# Mutating a nanobody against an Actinomycetota multiubiquitin domain-containing protein

Target: MENEKPGKGNDKPGSPGGGNGPKPVTIFVNTIAHQVAKDDISYEDVVHLAYPEGHGGQNPGYTVLYERANGNKAGSLGPGQSVKAKDGMIFDVTPTNLS

Starting nanobody, numbered sequentially: QVQLVESGGGLVQAGGSLRLSCAASGRTSSLMITGWFRQAPGKEREFVAAINLSDGSTYYADSVKGRFTISRDNAKNTVYLQMNSLKPEDTAVYYCAAMIMITTEVPRESDYLYWGQGTQVTVSS

The predicted pose of the binder on its target:
């Protein structure tokens, strides 16, 4: 496969033709590292990162818990909620198995 | 969240060119990679090209290298696929798709969270 690793960050301030791209940060979802935009990340986004092919057949519920790199700011996300993605954030995503 | 709308498809003779556009709206600042897939009748959907919106790196399927060029205009939230030297084998529905993360491996189709509805490209001999 020809997927060459992208270079680190943007070297040039402002791009005349393309504009500045999103700045990546690293987060961990169920222990797997992902580079995502340094911006709000939603419940739905985090669930997709954890289970990109899905987990249940119908709108299954998920418990989404998170903490920041320093460990002091823990929280949870429900459907429709978002949190600013910051470098080193850890997310735990588990199905609720509601029936 | 994010909507993707493709445009620019149509009928073109072999050897001709088309430019497809993928306009994103909604929470577009979360998008990290935008790419194109295509599906011909009776075939599985296949990867065509992708661009990393953060650093501009591009990726192409072998079947289109040298003929197709993917590009971006982040200010317009739009990604383009310039298709040159078109062949009848390029006939397909072309789908724009987007990911919210960067990977170090070749992205799988399931890694793309957002999808457009597709635009038909027909290349006649």
């Amino acid at each position: 496969m020809e997927n060459e690793k992208p270079g680190k960050g943007n070297d040039k301030p402002g791009s005349p033709g393309g504009g500045n791209g999103p700045k990546p940060v690293t987060i961990f979802v169920n222990t797997i590292a992902h580079q995502v935009a340094k911006d709000d990340i939603s419940y739905e986004d985090v669930v997709h990162l954890a289970y990109p092919e899905g987990h249940g057949g119908q709108n299954p519920g998920y418990t989404v818990l998170y903490e920041r790199a320093n460990g002091n700011k823990a929280g949870s996300l429900g459907p429709g909620q978002s949190v600013k993605a910051k470098d080193g954030m850890i997310f735990d995503v588990t199905p609720t198995n509601l029936s | 969240q994010v909507q993707l709308v493709e445009s620019g498809g149509g009928l073109v003779q072999a050897g001709g060119s088309l430019r497809l556009s993928c306009a994103a709206s909604g929470r577009t600042s979360s998008l990290m990679i935008t790419g194109w897939f295509r599906q011909a009748p009776g075939k599985e959907r296949e990867f065509v090209a992708a661009i990393n919106l953060s650093d501009g790196s591009t990726y192409y399927a072998d079947s289109v290298k040298g003929r197709f060029t993917i590009s971006r205009d982040n200010a317009k939230n739009t990604v383009y696929l310039q298709m040159n030297s078109l062949k009848p084998e390029d006939t397909a529905v072309y789908y724009c798709a987007a990911m919210i993360m960067i990977t170090t491996e070749v992205p799988r189709e399931s890694d793309y969270l957002y999808w457009g509805q597709g635009t038909q490209v027909t290349v006649s001999s």

The site spanned the target's loop around P22, a strand carrying H34 to A37, and a helix bearing D45, H48 and L49. The nanobody's CDR1 and CDR2 met the loop, while CDR3 lay against the strand and helix. All structures and binding changes here were predicted by a computational model, not observed.

Each design was compared with the template, the best sequence so far. Mutated positions belong to the nanobody, and their partners are labelled as the target's.

## M32F+S54L

M32 in CDR1 packed against target P22, P24, V36 and A37, while S54 in CDR2 hydrogen-bonded to the P22 backbone. Predicted affinity decreased sharply. No reliable binding mode emerged, perhaps because the bulkier side chains crowded the loop.

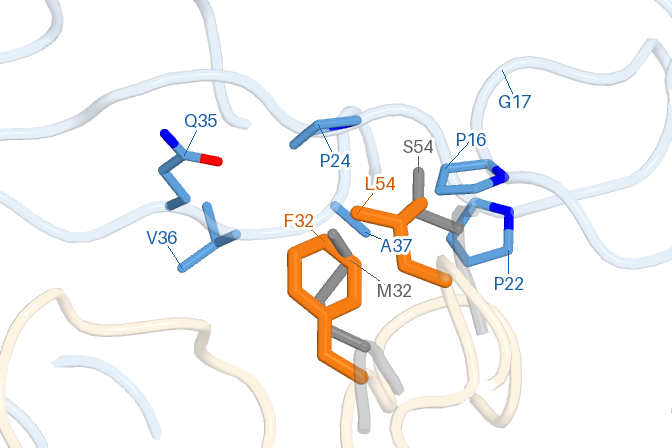
M32F+S54L near target P22, P24, V36 and A37, with old side chains gray, new ones orange and target residues blue. In every panel, a dashed line is a polar contact in that particular model; the description keeps to bonds found in a majority of the models.

## Y59N+I100R+Y112N

I100 in CDR3 rested on target D45 and L49, Y112 grazed target H48, and Y59 had no steady partner. The design was predicted to be strongly deleterious. Its placement was uncertain, but charged arginine plausibly suited the leucine surface poorly.

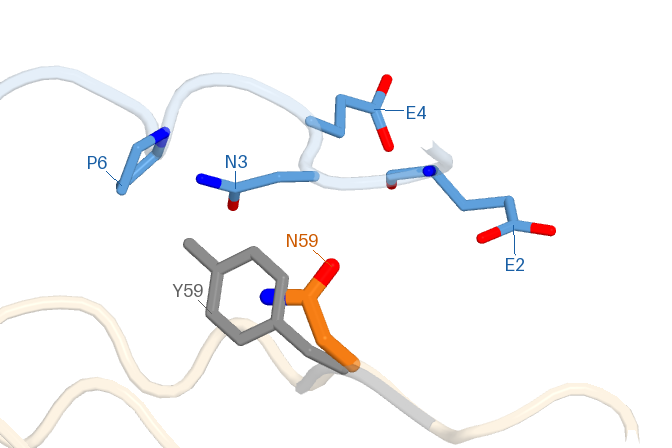
Y59N overlaid on the template's pose, near target E2, N3, E4 and P6.

## R27L+L53P+D55N

R27 bonded to the target's D40 backbone and formed a salt bridge with its D45. L53 lay on target P22, and D55 was free. Modelled binding fell steeply, leaving no trustworthy pose. Losing a positive charge beside an acidic patch may have contributed.

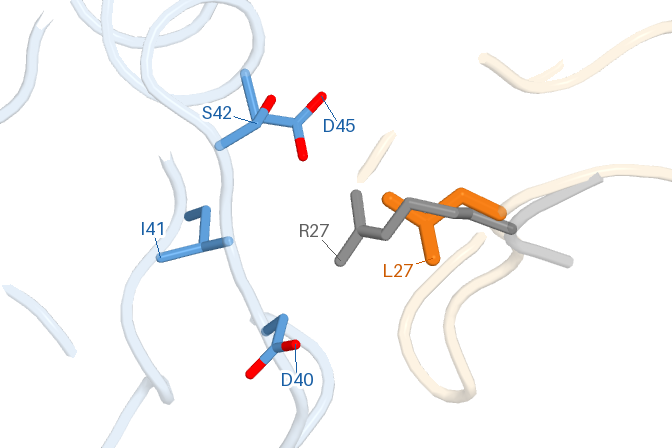
R27L overlaid on the template's pose, near target D40, I41, S42 and D45.

## S30I+L31I

In CDR1, S30 brushed target A37 and L31 brushed target P22. The pair was predicted to boost binding and became the template. I31 kept its light contact, while I30 also reached target D39, D40 and D45, possibly filling spare room.

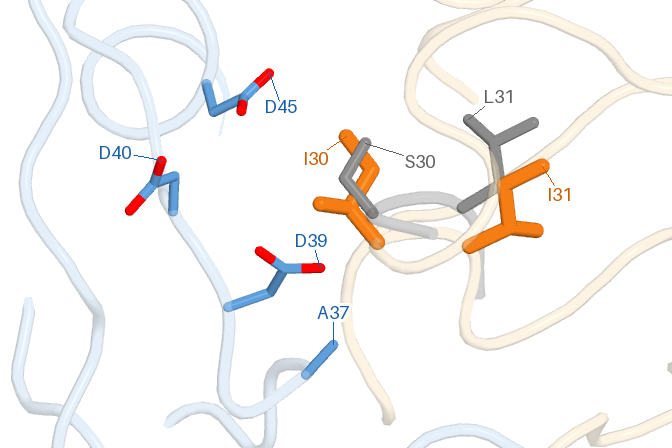
S30I+L31I near target A37, D39, D40 and D45.

## S54A+G56N+M101T

S54 bonded to the target's P22 backbone, G56 had no partner, and M101 packed on target H34 and L49. The combination was predicted to be neutral and was not kept. In a shifted pose, T101 gained a hydrogen bond to target H34, perhaps offsetting the one A54 could not make.

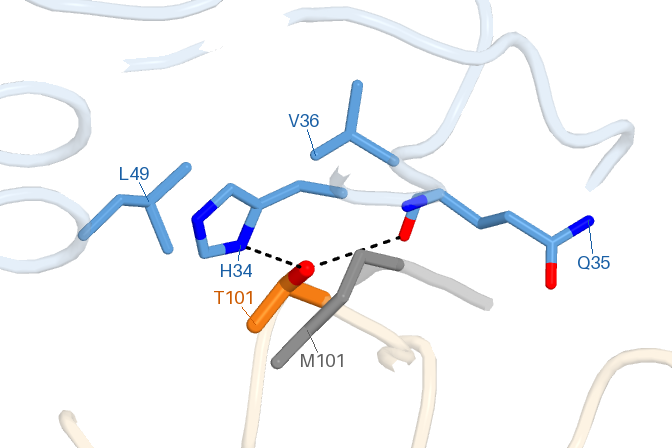
M101T near target H34, Q35, V36 and L49.

## G56N+I100V

G56 was free, and I100 covered target D45 and L49. Predicted affinity dropped heavily. The shorter valine lost target L49, and S54 lost its bond to target P22, so both sides of the interface apparently loosened.

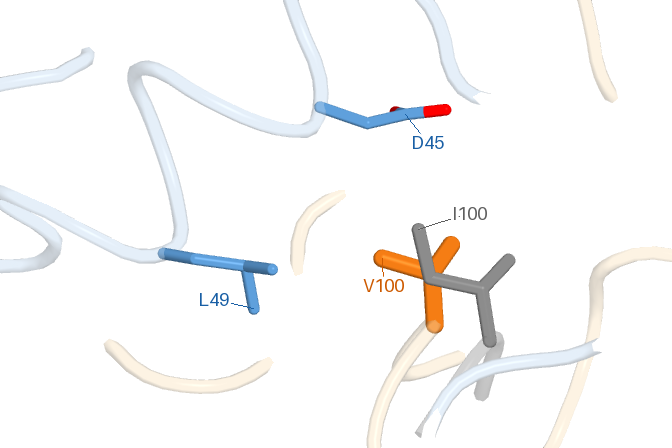
I100V near target D45 and L49.

## S54A+G56N+D111Y

S54 held the target's P22 backbone, G56 had no lasting contact, and D111's backbone bonded to target H48. This design scored above the template in the model and replaced it. The pose moved: Y111 packed on target P52, S110 took over the H48 bond, and I102 reached target P24.

The same CDR2 mutations had been predicted neutral alongside M101T, which pointed toward Y111 without isolating it. Aromatic rings pack well on proline, and removing aspartate may have suited this acidic target.

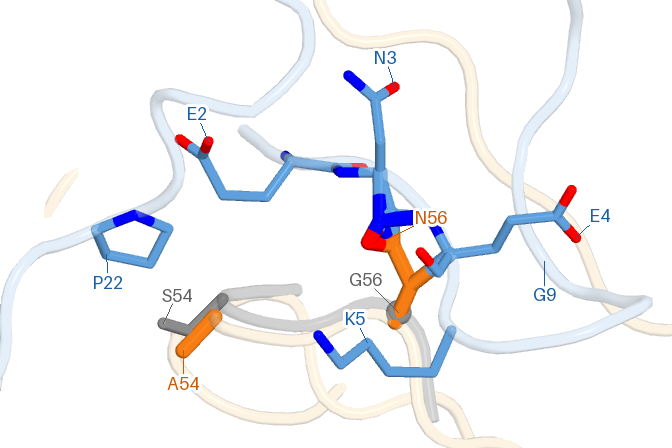
G56N and S54A near target E2 to K5, G9 and P22, with the old binder overlaid on the new pose.

## S29L+N56L+Y114H

S29 and Y114 hydrogen-bonded to target D39 and D45 respectively, while N56 was free. The mutations were predicted to diminish binding. Both bonds gave way to glancing contacts, suggesting that these carboxylates favored well-placed hydroxyls.

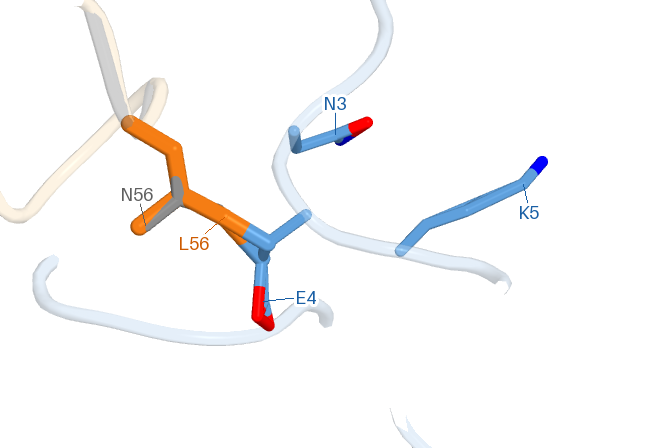
N56L near target N3, E4 and K5, with the old binder overlaid on the new pose.

## M32I+M101T

M32 spanned target P22, P24, V36 and A37, and M101 lay on target L49. The pair was predicted to destabilize the complex severely. T101 bonded to target H34 and the Q35 backbone, but I32 lost P24 and A37, probably lacking methionine's flexible reach.

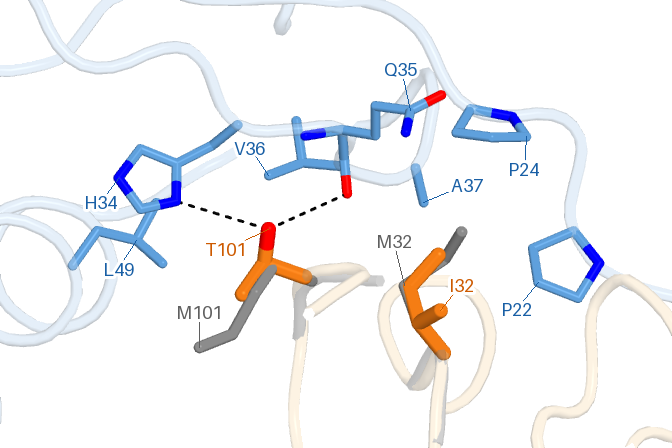
M32I+M101T near target P22, P24, H34 to A37 and L49.

## R27Y+I31A+A54H

R27 bonded to the target's D40 backbone, while I31 and A54 skimmed its P22. The design scored far below the template in predicted binding. H54 bonded to the target's P22 backbone and packed on P24, but Y27 found no partner. Losing arginine or shrinking I31 may have outweighed those gains.

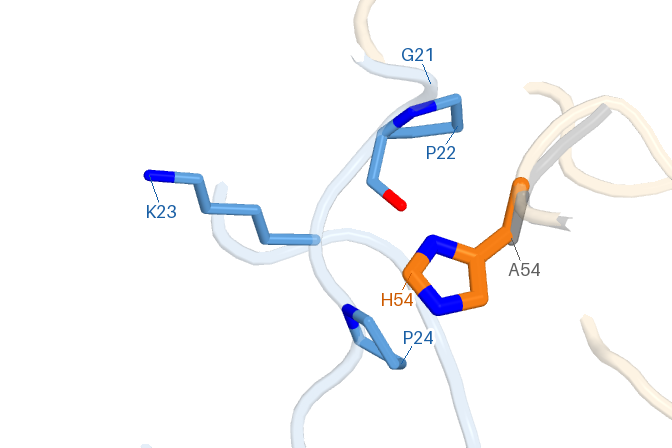
A54H near target G21 to P24, with the old binder overlaid on the new pose.

## N56G+M101Y+Y111P

N56 was free, M101 touched target L49, and Y111 sat on target P52. A large decrease in affinity was predicted. Y101 still reached L49, but P111 lost the P52 packing and S110 its bond to target H48, possibly because proline distorted CDR3.

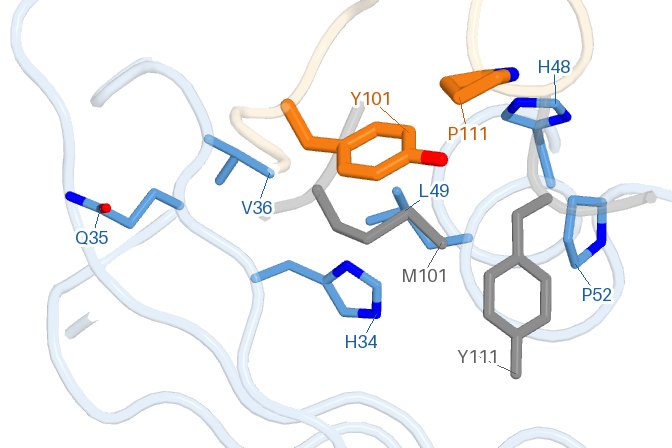
M101Y+Y111P near target H34 to V36, H48, L49 and P52.

## I30H+M101F+I102H

I30 grazed the target's acidic patch, M101 met its L49, and I102 packed on its P24 and Q35, pairing backbones with Q35. Together these were predicted to diminish binding greatly. H30 bonded to target D45 and the backbone pairing survived, but H102 lost P24. The new rings may have fitted poorly, as the pose shifted.

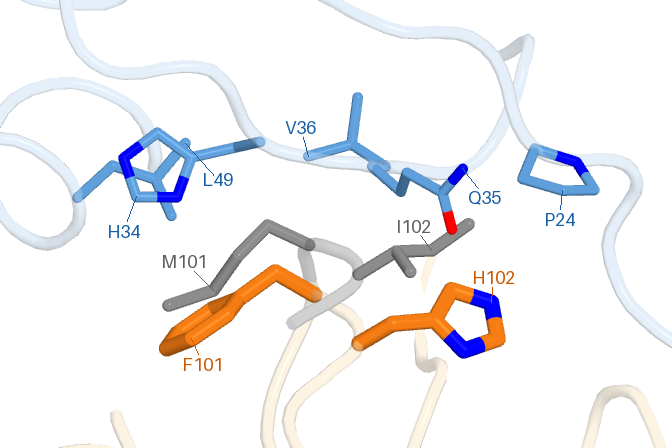
M101F+I102H near target P24, H34 to V36 and L49.

## T58S+R108I

T58 had no steady partner, and R108 only skimmed target E53. Predicted affinity was essentially unchanged, and the template stayed. Neither replacement engaged the target, so both positions seemed peripheral here.

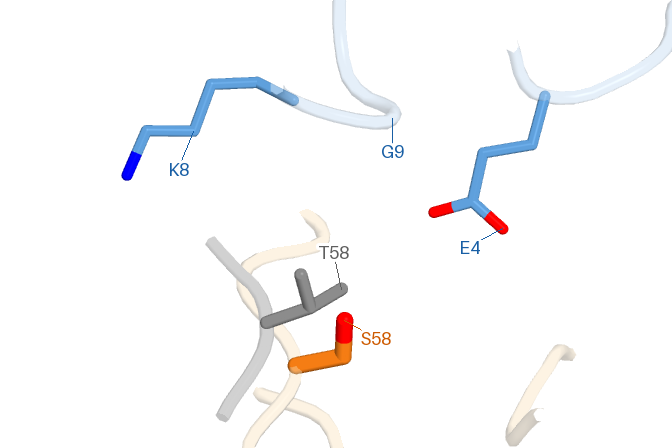
T58S near target E4, K8 and G9.

## M32Q+D55E

M32 covered target P22, P24, V36 and A37, while D55 was free. The outcome was predicted to be highly deleterious. E55 brushed target P6 and K12, and Q32 kept only a faint touch on A37. Glutamine resembles methionine in length but was probably too polar for this patch.

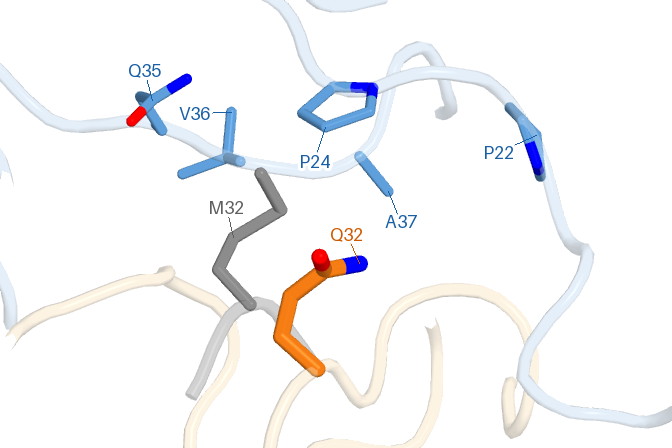
M32Q near target P22, P24 and Q35 to A37.

## I31A+R108E

I31 lightly touched target P22, as R108 did target E53. Modelled affinity fell markedly. E108 placed a negative charge beside E53, making repulsion plausible. However, both designs containing I31A fared badly, so that mutation may also have hurt.

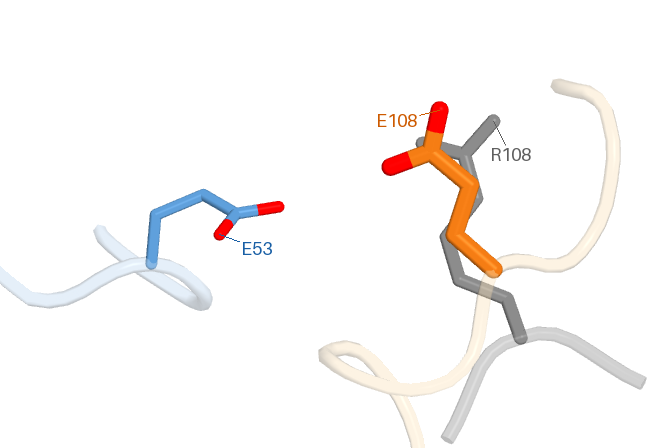
R108E near target E53.

## M99K+I100V+M101T

In CDR3, M99 had no steady partner, I100 packed on target D45 and L49, and M101 on L49. The trio was predicted to stabilize the complex and became the template. V100 kept both contacts, while T101 packed on target H34 and L49 and bonded to H34 and the Q35 backbone. As the pose shifted, T103 also bonded to that backbone, I30 reached target I41, and R108 formed a salt bridge with target E53.

I100V and M101T had each appeared in unsuccessful designs, so context seemed to matter. K99 made no lasting contact, though its charge may have complemented the acidic target.

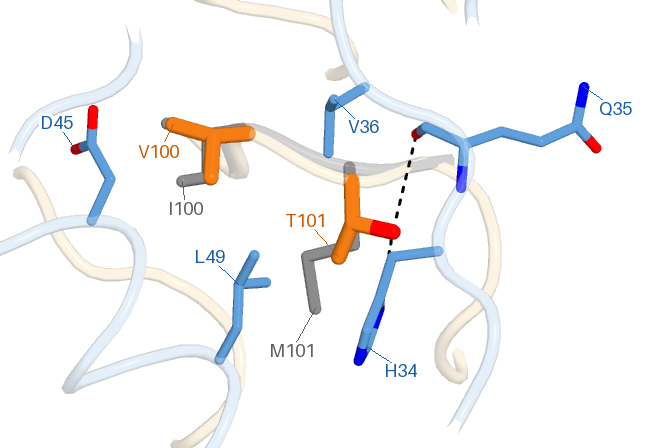
I100V+M101T near target H34 to V36, D45 and L49.

## T101A+T103R+R108K

T101 bonded to target H34, both threonines to the target's Q35 backbone, and R108 to target E53. Predicted affinity decreased. K108 kept the salt bridge and R103 bonded to Q35, but A101 made only faint contacts, the likeliest source of the loss.

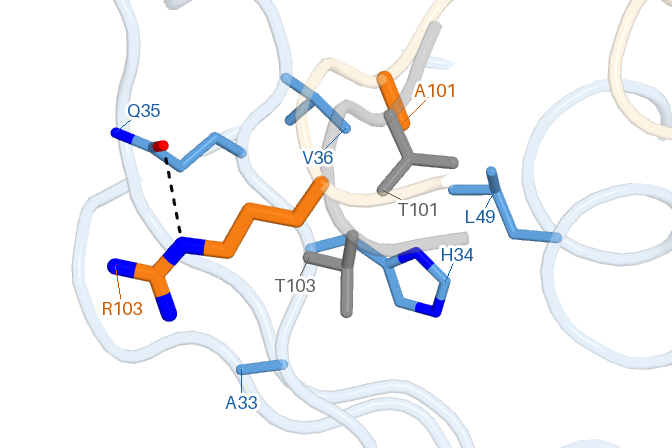
T101A+T103R near target A33 to V36 and L49.

## I30S+V100I+T101M

I30 packed on target I41, V100 on target D45 and L49, and T101 bonded to the target strand. These reversions were predicted to destabilize the complex substantially. I100 packed as valine had, but S30 lost I41, and the strand bonds from positions 101 and 103 vanished. K99 was evidently insufficient without those surroundings.

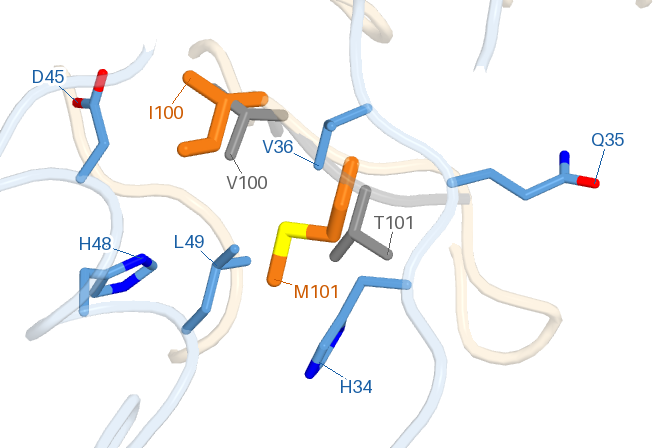
V100I+T101M near target H34 to V36, D45, H48 and L49.

## M32V+L53I+I102Y

M32 covered the target's proline and valine patch, L53 its P22, and I102 paired with its Q35. The design scored below the template in the model. Y102 kept the pairing and added target P24, but V32 only brushed A37 and I53 lost contact, probably leaving the patch underfilled.

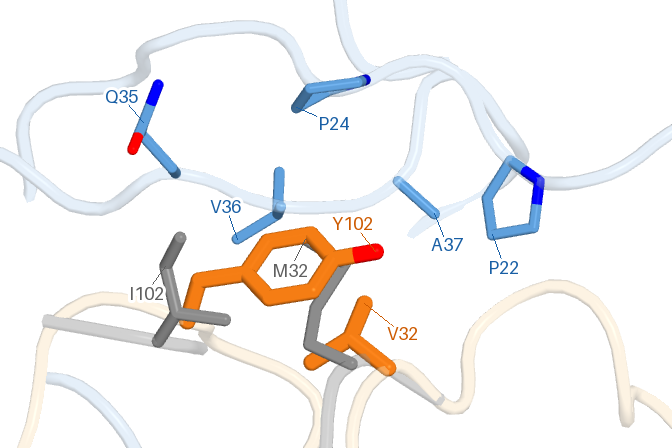
M32V+I102Y near target P22, P24 and Q35 to A37.

## The resulting nanobody

The best design carried S30I+L31I+S54A+G56N+M99K+I100V+M101T+D111Y. It was predicted to bind far better than the start, with a confidently modelled interface.

Final sequence: QVQLVESGGGLVQAGGSLRLSCAASGRTSIIMITGWFRQAPGKEREFVAAINLADNSTYYADSVKGRFTISRDNAKNTVYLQMNSLKPEDTAVYYCAAKVTITTEVPRESYYLYWGQGTQVTVSS

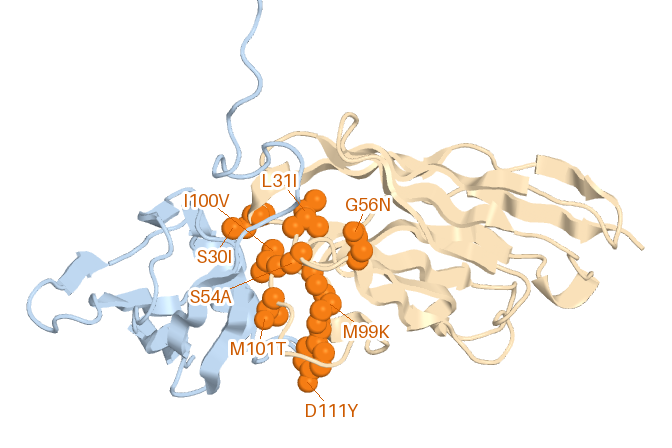
The whole final complex, with the target pale blue, the nanobody pale orange and changed side chains as orange spheres.

## What this target wants

The predictions favored flexible, hydrophobic M32 across target P22, P24, V36 and A37, with L53 on P22 and I30 on I41. Along the target strand, they favored I102's backbone pairing with Q35, flanked by hydrogen-bonding T101 and T103. An aliphatic residue at 100 suited target L49, and aromatic Y111 suited target P52. The acidic residues favored donors and positive charge: R27 and Y114 at target D45, S29 at D39, and R108 at E53.

The predictions argued against replacing M32 or R27, shrinking I31 to alanine, or introducing rings at 101, proline at 111 or negative charge at 108. Since mutations always came in groups, these preferences remained inferences.